Designing a minibinder against a VbhA domain antitoxin

The surface to be covered is a largely helical face of an antitoxin VbhA domain-containing protein from Bacilli, with a nonpolar middle bordered by loops and exposed tyrosines. The starting binder has three helices and lays the second across this face.

Target: MSDYKYSIKNTKKIEREKLRDTALAYSALDVAMPSEDTMKLVEEYVDGNIEIVEILKIVIEKYHSSELES

Starting binder: MSKEEEEILEILEEILENFEKIQKEIEELIKKDTPESRKAIKKKVEELNAQILLAIIYIESPILDEVDDEKIKEVAEKIFKKYDEIKDLAKKNL

Here is the predicted structure of the unmutated complex.
């Protein structure tokens, strides 16, 4: 599996911070703010602890588990 | 299509499917029109925002610029379009 441009291996922390800020501006909300759990996961990517694709899989799986309980 | 592109497409298609489900859930909550249903709408928007935030970070990678797969680009465009639709729907009803 090849690394993506914004993978931790290919980026510096400041570049990941800029990408986070861009995404927040896109999703910054009149309606609702991102949850603390979501922001904690994003910070793990920024800090270089977890790749974004792994965080995506976690959030998607969490949504499916919540949907089944509903 | 490469294995990398197949993985990207699968992830993006799942995000789009989740957005479609979230849209339907919000539409049903709007019909209820109670303080509880409006609180539930906000919670659904939080779920939407979690996925869109992460999807943007993923999509803004060079995947879309270097990947010449029309299916991947189409699904990504649908995700952004669906997000905007749901955001407008929720905003009108809160």
């Amino acid at each position: 599996m090849s690394d993506y441009k914004y993978s931790i291996k290919n980026t510096k922390k400041i570049e990941r911070e800029k990408l986070r800020d861009t995404a927040l501006a896109y999703s910054a909300l009149d309606v609702a703010m991102p949850s603390e759990d979501t922001m904690k996961l994003v910070e793990e990517y920024v800090d270089g602890n977890i790749e974004i694709v792994e965080i995506l899989k976690i959030v998607i799986e969490k949504y499916h588990s919540s949907e089944l309980e509903s | 299509m490469s294995k990398e592109e197949e993985e990207i497409l699968e992830i993006l298609e799942e995000i789009l499917e989740n957005f479609e489900k979230i849209q339907k859930e919000i539409e049903e909550l709007i019909k209820k029109d109670t303080p509880e249903s409006r609180k539930a709408i906000k919670k659904k928007v939080e779920e939407l925002n979690a996925q869109i935030l992460l999807a943007i970070i993923y999509i803004e990678s060079p995947i879309l610029d270097e990947v010449d797969d029309e299916k991947i680009k189409e699904v990504a465009e649908k995700i952004f379009k669906k997000y905007d639709e749901i955001k407008d729907l929720a905003k009108k009803n809160l």

Structures and outcomes alike come from computation, not from experiment. Substitutions are always in the binder, and each trial is compared with the parent, the best design so far.

Trial 1. N18->K/E47->G/A55->F scores far below the parent. Binder N18 and E47 both lie against target Y63, and N18 hydrogen-bonds to target H64. Glycine may loosen the second helix, and phenylalanine may crowd target L56, but the variant has no reliable pose to check this against.

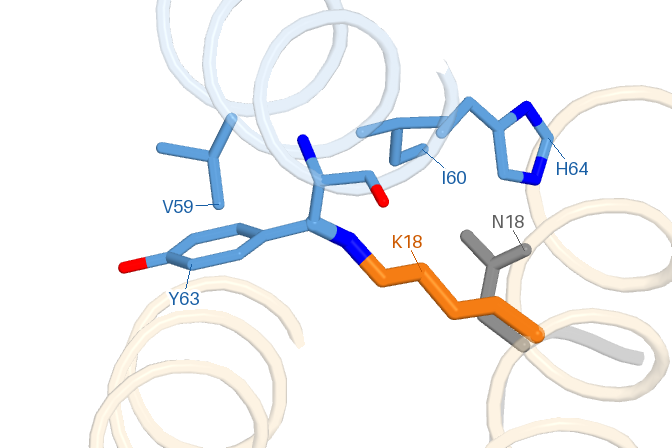
N18->K near target I60, Y63 and H64, with the old side chain gray, the new one orange and target residues blue. Here and below, any dashes link polar atoms that lie close in one sampled model; the text goes by what most predictions agree on, which may be fewer bonds.

Trial 2. E4->Q/E47->K/I63->V is predicted to be harmful. Binder Q4 and K47 keep their predecessors' contacts with target Y4 and Y63, respectively. The shorter valine, however, loses isoleucine's hold on target Y4, and binder E14 no longer packs against target H64. Thinner packing at both edges may be the cost.

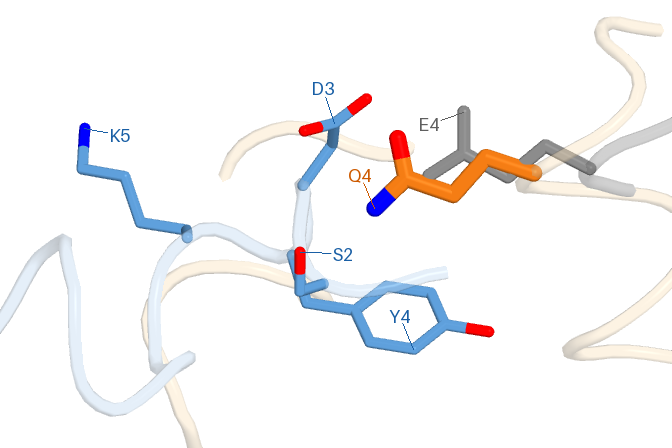
E4->Q beside target D3, Y4 and K5.

Trial 3. With K42->R/I63->A/F80->G, predicted affinity decreases. In the parent, binder I63 and F80 rest on target Y4 and Y26. Stripping both side chains plausibly uncovers those rings, although the new pose is too uncertain to show it.

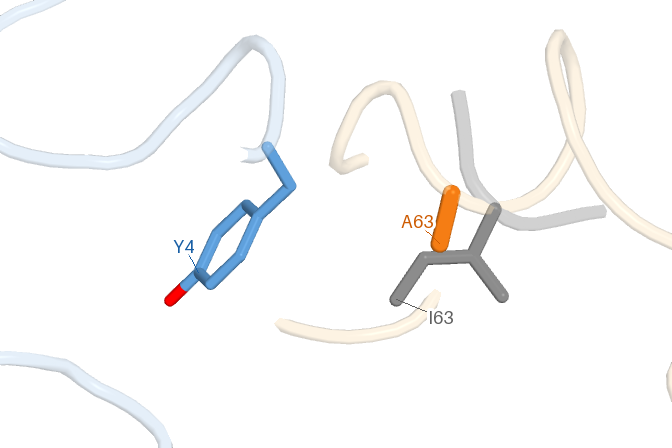
I63->A beside target Y4.

Trial 4. E7->Q/N18->Q/I52->V is predicted to be very harmful. Neutralizing binder E7 rules out its salt bridge with target K57, and a longer amide at 18 might miss target H64. Both are inferences from the parent, since the variant finds no convincing placement.

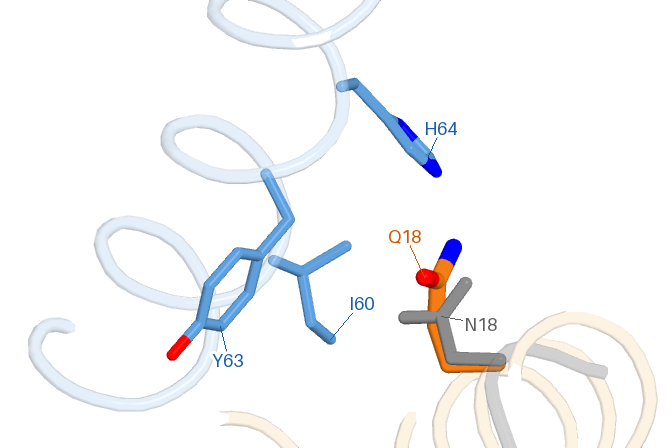
N18->Q near target I60, Y63 and H64.

Trial 5. I11->V/K42->D/I56->L brings a large decrease in predicted affinity. Binder I11 and K42 only graze the target in the parent, whereas I56 sits on target A23 and Y26. Leucine's different branching might fit there less well, but with no dependable pose the contacts cannot explain the loss.

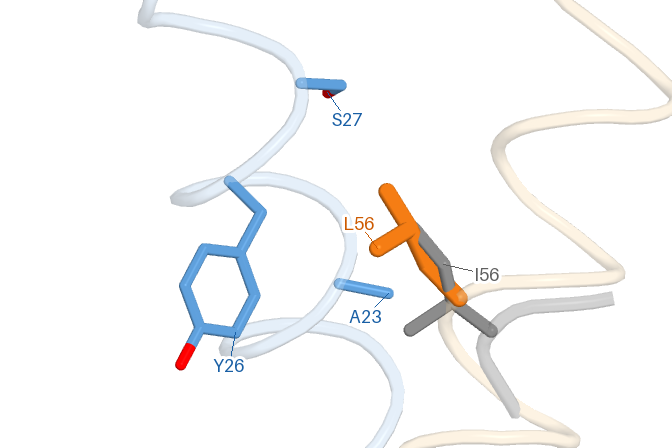
I56->L near target A23, Y26 and S27.

Trial 6. N18->H/E46->A scores below the parent, again without a trustworthy pose. Binder E46 has little contact to lose, so suspicion falls on N18 and its hydrogen bond to target H64. Still, no trial so far has changed N18 alone.

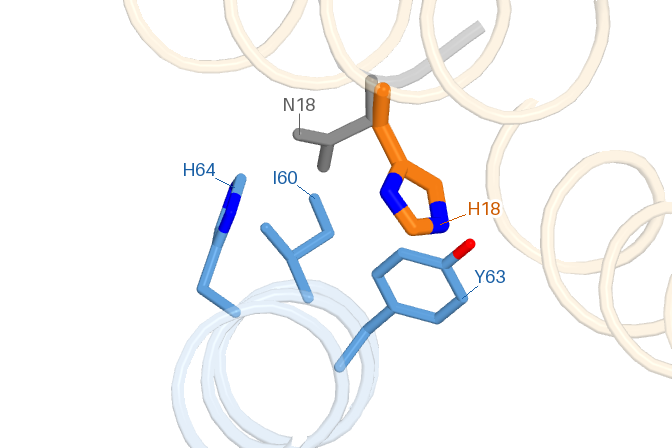
N18->H near target I60, Y63 and H64.

Trial 7. With N49->S/A50->D/P62->M, predicted affinity increases, and this becomes the parent. Where alanine simply touched target T38, binder D50 hydrogen-bonds to target S35, T38 and Y63, including the S35 backbone. A carboxylate suits this cluster of donors and is a likely contributor. Binder S49 trades a hydrogen bond to the backbone of target A32 for packing on P34, while binder M62 lies on target M1 and Y4 instead of proline's partner, K5. The gain comes despite binder E14 losing target H64.

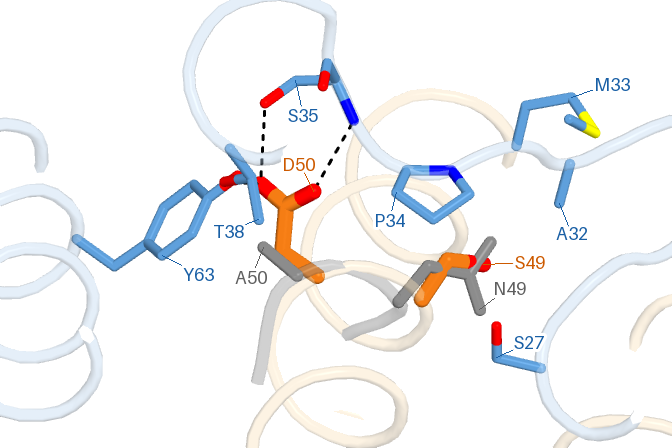
A50->D and N49->S among target P34, S35, T38 and Y63.

Trial 8. I11->L/L54->A/S61->D is predicted to be harmful. Binder L54 spans target T38, I55, L56 and V59; alanine reaches only the last two, probably leaving a gap in the nonpolar center. Binder D61 also lacks the backbone hydrogen bond that S61 makes with target Y6. Closer packing of binder L11 on target L56, K57 and I60 does not make up the difference.

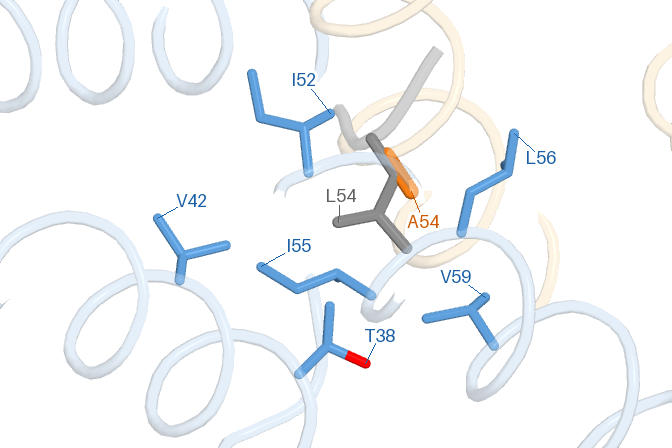
L54->A facing target T38, I55, L56 and V59.

Trial 9. E14->Q/E17->Y/I56->Y scores above the parent and is carried forward. Binder Y56 keeps isoleucine's contacts with target A23 and Y26 and extends to T22, as a broad ring can on a helix surface. On the first helix, Q14 hydrogen-bonds to target H64, and Y17 packs against that histidine where glutamate had no lasting contact. Either patch, or both, could supply the gain.

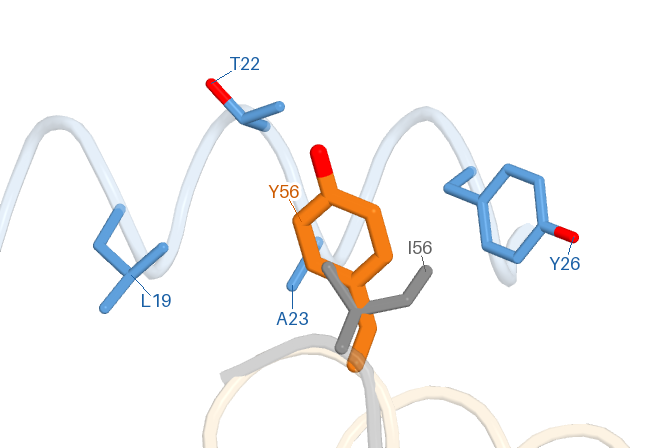
I56->Y beside target T22, A23 and Y26.

Trial 10. V45->L/E46->K is predicted to be helpful and gives the next parent. Binder L45 keeps only target L29 of valine's partners, giving up V31 and A32, though binder K42 now covers V31. K46 stays against target S35 and adds a hydrogen bond to the backbone of target M33. Lysine can donate to an exposed carbonyl as glutamate cannot, which may favor it along this loop.

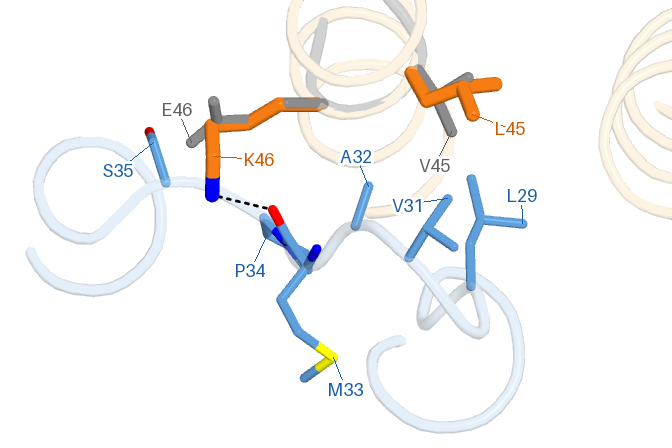
E46->K and V45->L along the target loop from L29 to S35.

Trial 11. L54->N/F80->V lowers predicted affinity. Binder N54 touches target I52 and L56 but loses T38, I55 and V59, and V80 scarcely reaches target Y26, on which phenylalanine rested. New polar contacts elsewhere, including a salt bridge from binder D50 to target K62, do not compensate. With trials 3 and 8, this suggests that both positions need nonpolar bulk.

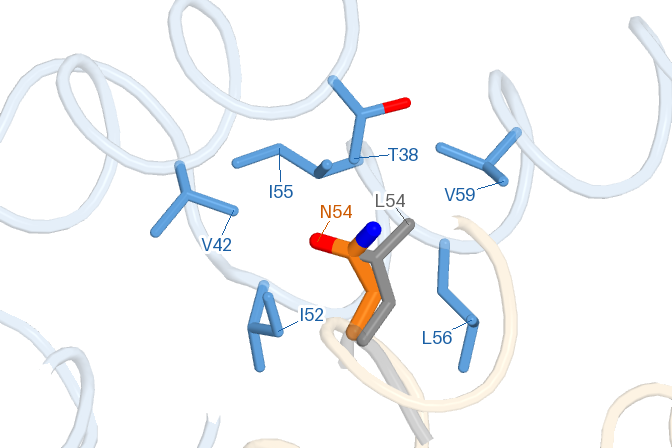
L54->N facing target I52, I55, L56 and V59.

Trial 12. Q14->L/L45->V/Y56->I scores below the parent. Two of these substitutions restore starting residues: binder I56 gives up target T22, and V45 shifts from target L29 back to V31 and A32. Binder L14 packs on target I60 and H64, but its side chain cannot hydrogen-bond. The result fits a preference for Y56 and L45 without separating them.

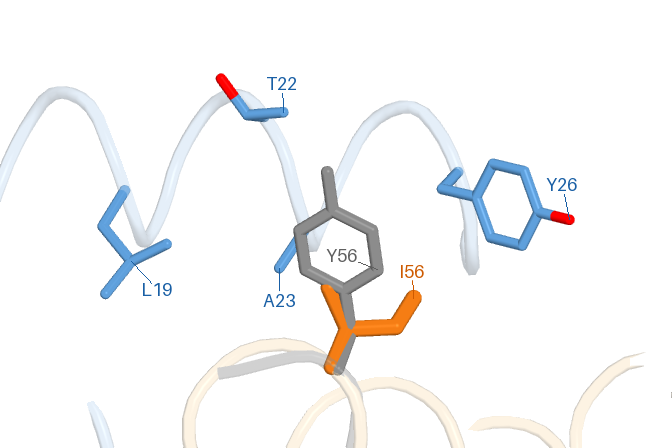
Y56->I beside target T22, A23 and Y26.

Trial 13. For E4->Y/Y56->S/L94->A, predicted affinity decreases. Serine at 56 leaves target T22 and only brushes A23 and Y26, making lost ring coverage the likeliest cause. The binder's new tyrosine at 4 keeps a hydrogen bond to target Y4 and adds packing there and on M1, while position 94 stays marginal with either side chain.

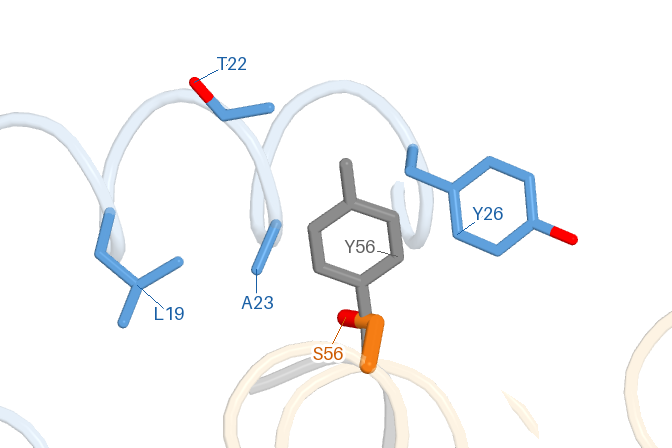
Y56->S beside target T22, A23 and Y26.

Trial 14. N18->L/K21->R/Q51->L is predicted to be harmless, scoring about level with the parent, which is retained. Binder L18 exchanges a hydrogen bond to the backbone of target I60 for packing on I60 and H64. R21 gains a salt bridge with target E67 and a hydrogen bond to the Y63 backbone, while L51 lies on target Y63 as glutamine did. Gains and losses may cancel; in this setting, asparagine at 18 appears dispensable.

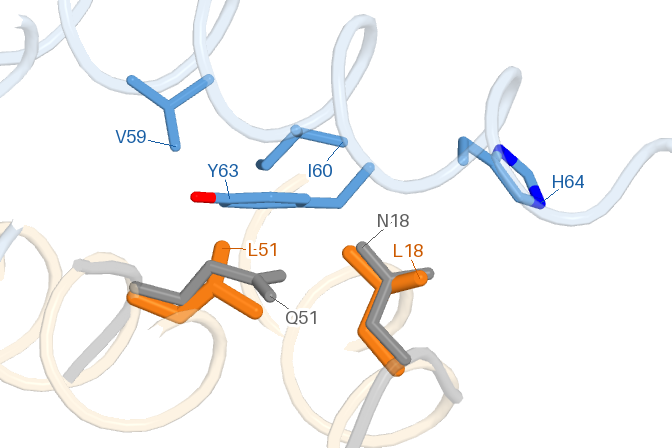
N18->L and Q51->L near target I60, Y63 and H64.

Trial 15. L53->P/A55->Y/I57->L scores far below the parent. Binder P53 loses leucine's contacts with target A23 and V42, and a proline in mid-helix probably distorts the main binding element. L57 keeps isoleucine's partners and adds target V42. Y55 reaches target L56 and H64, yet binder Q14, I15 and N18 all lose contacts, perhaps because the ring displaces the first helix.

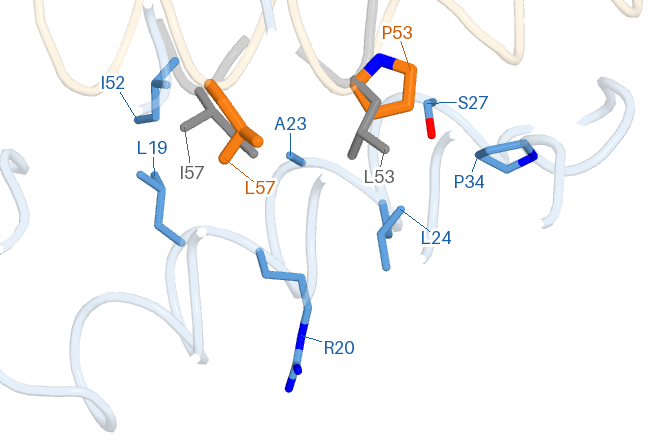
L53->P and I57->L facing target L19, A23, L24, P34 and I52.

Trial 16. With S49->Y/I57->D, predicted affinity decreases sharply. Binder D57 puts a charge against nonpolar target L19 and I52 and loses A23; burying a carboxylate there is probably costly. Y49 spreads along the target loop from A28 to P34 but forfeits serine's hydrogen bond to the backbone of target S27. Binder K42 and L45 lose their loop contacts too, suggesting crowding.

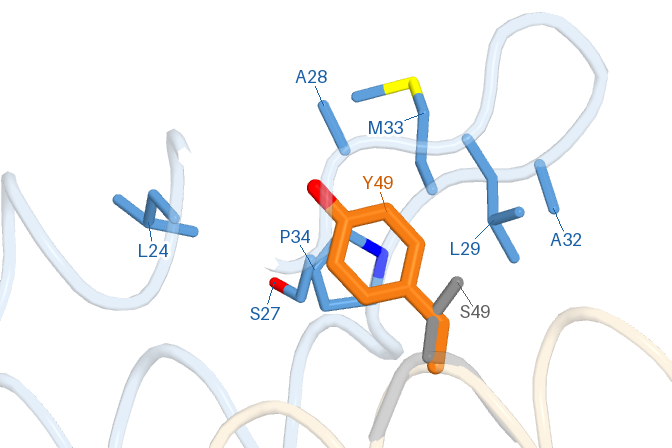
S49->Y near target S27, L29, M33 and P34.

The best design overall comes from trial 10 and carries E14->Q/E17->Y/V45->L/E46->K/N49->S/A50->D/I56->Y/P62->M. It scores far above the starting binder, and its interface is predicted with confidence.

Final binder: MSKEEEEILEILEQILYNFEKIQKEIEELIKKDTPESRKAIKKKLKELSDQILLAYIYIESMILDEVDDEKIKEVAEKIFKKYDEIKDLAKKNL

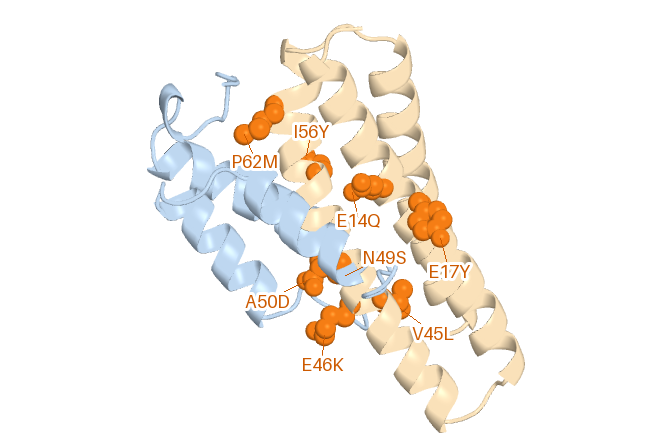
The final complex, with the target pale blue, the binder pale orange and side chains that differ from the start as orange spheres.

The predictions favor an unbroken second helix with a nonpolar center: binder L53, L54, I57 and Y58 covering target L19, A23, V42, I52 and L56. Beside it, they favor aromatic side chains at binder 56, 80 and 83 around target Y26. Along the target loop from L29 to S35, the preferred set is leucine at binder 45, lysine at 46, a small serine at 49 and aspartate at 50, which accepts hydrogen bonds from target S35, T38 and Y63. At the edges, binder I11, Q14, I15 and Y17 cover the target helix from L56 to H64, and binder M62 rests on target Y4.

Because substitutions always come in groups, each single preference remains an inference. The modelled results argue against proline at binder 53, charge at 57, small or polar residues at 54, smaller side chains at 56 or 80, and bulky rings at 49 or 55. Extra contacts at the rim are not predicted to repay a loss of packing in the center.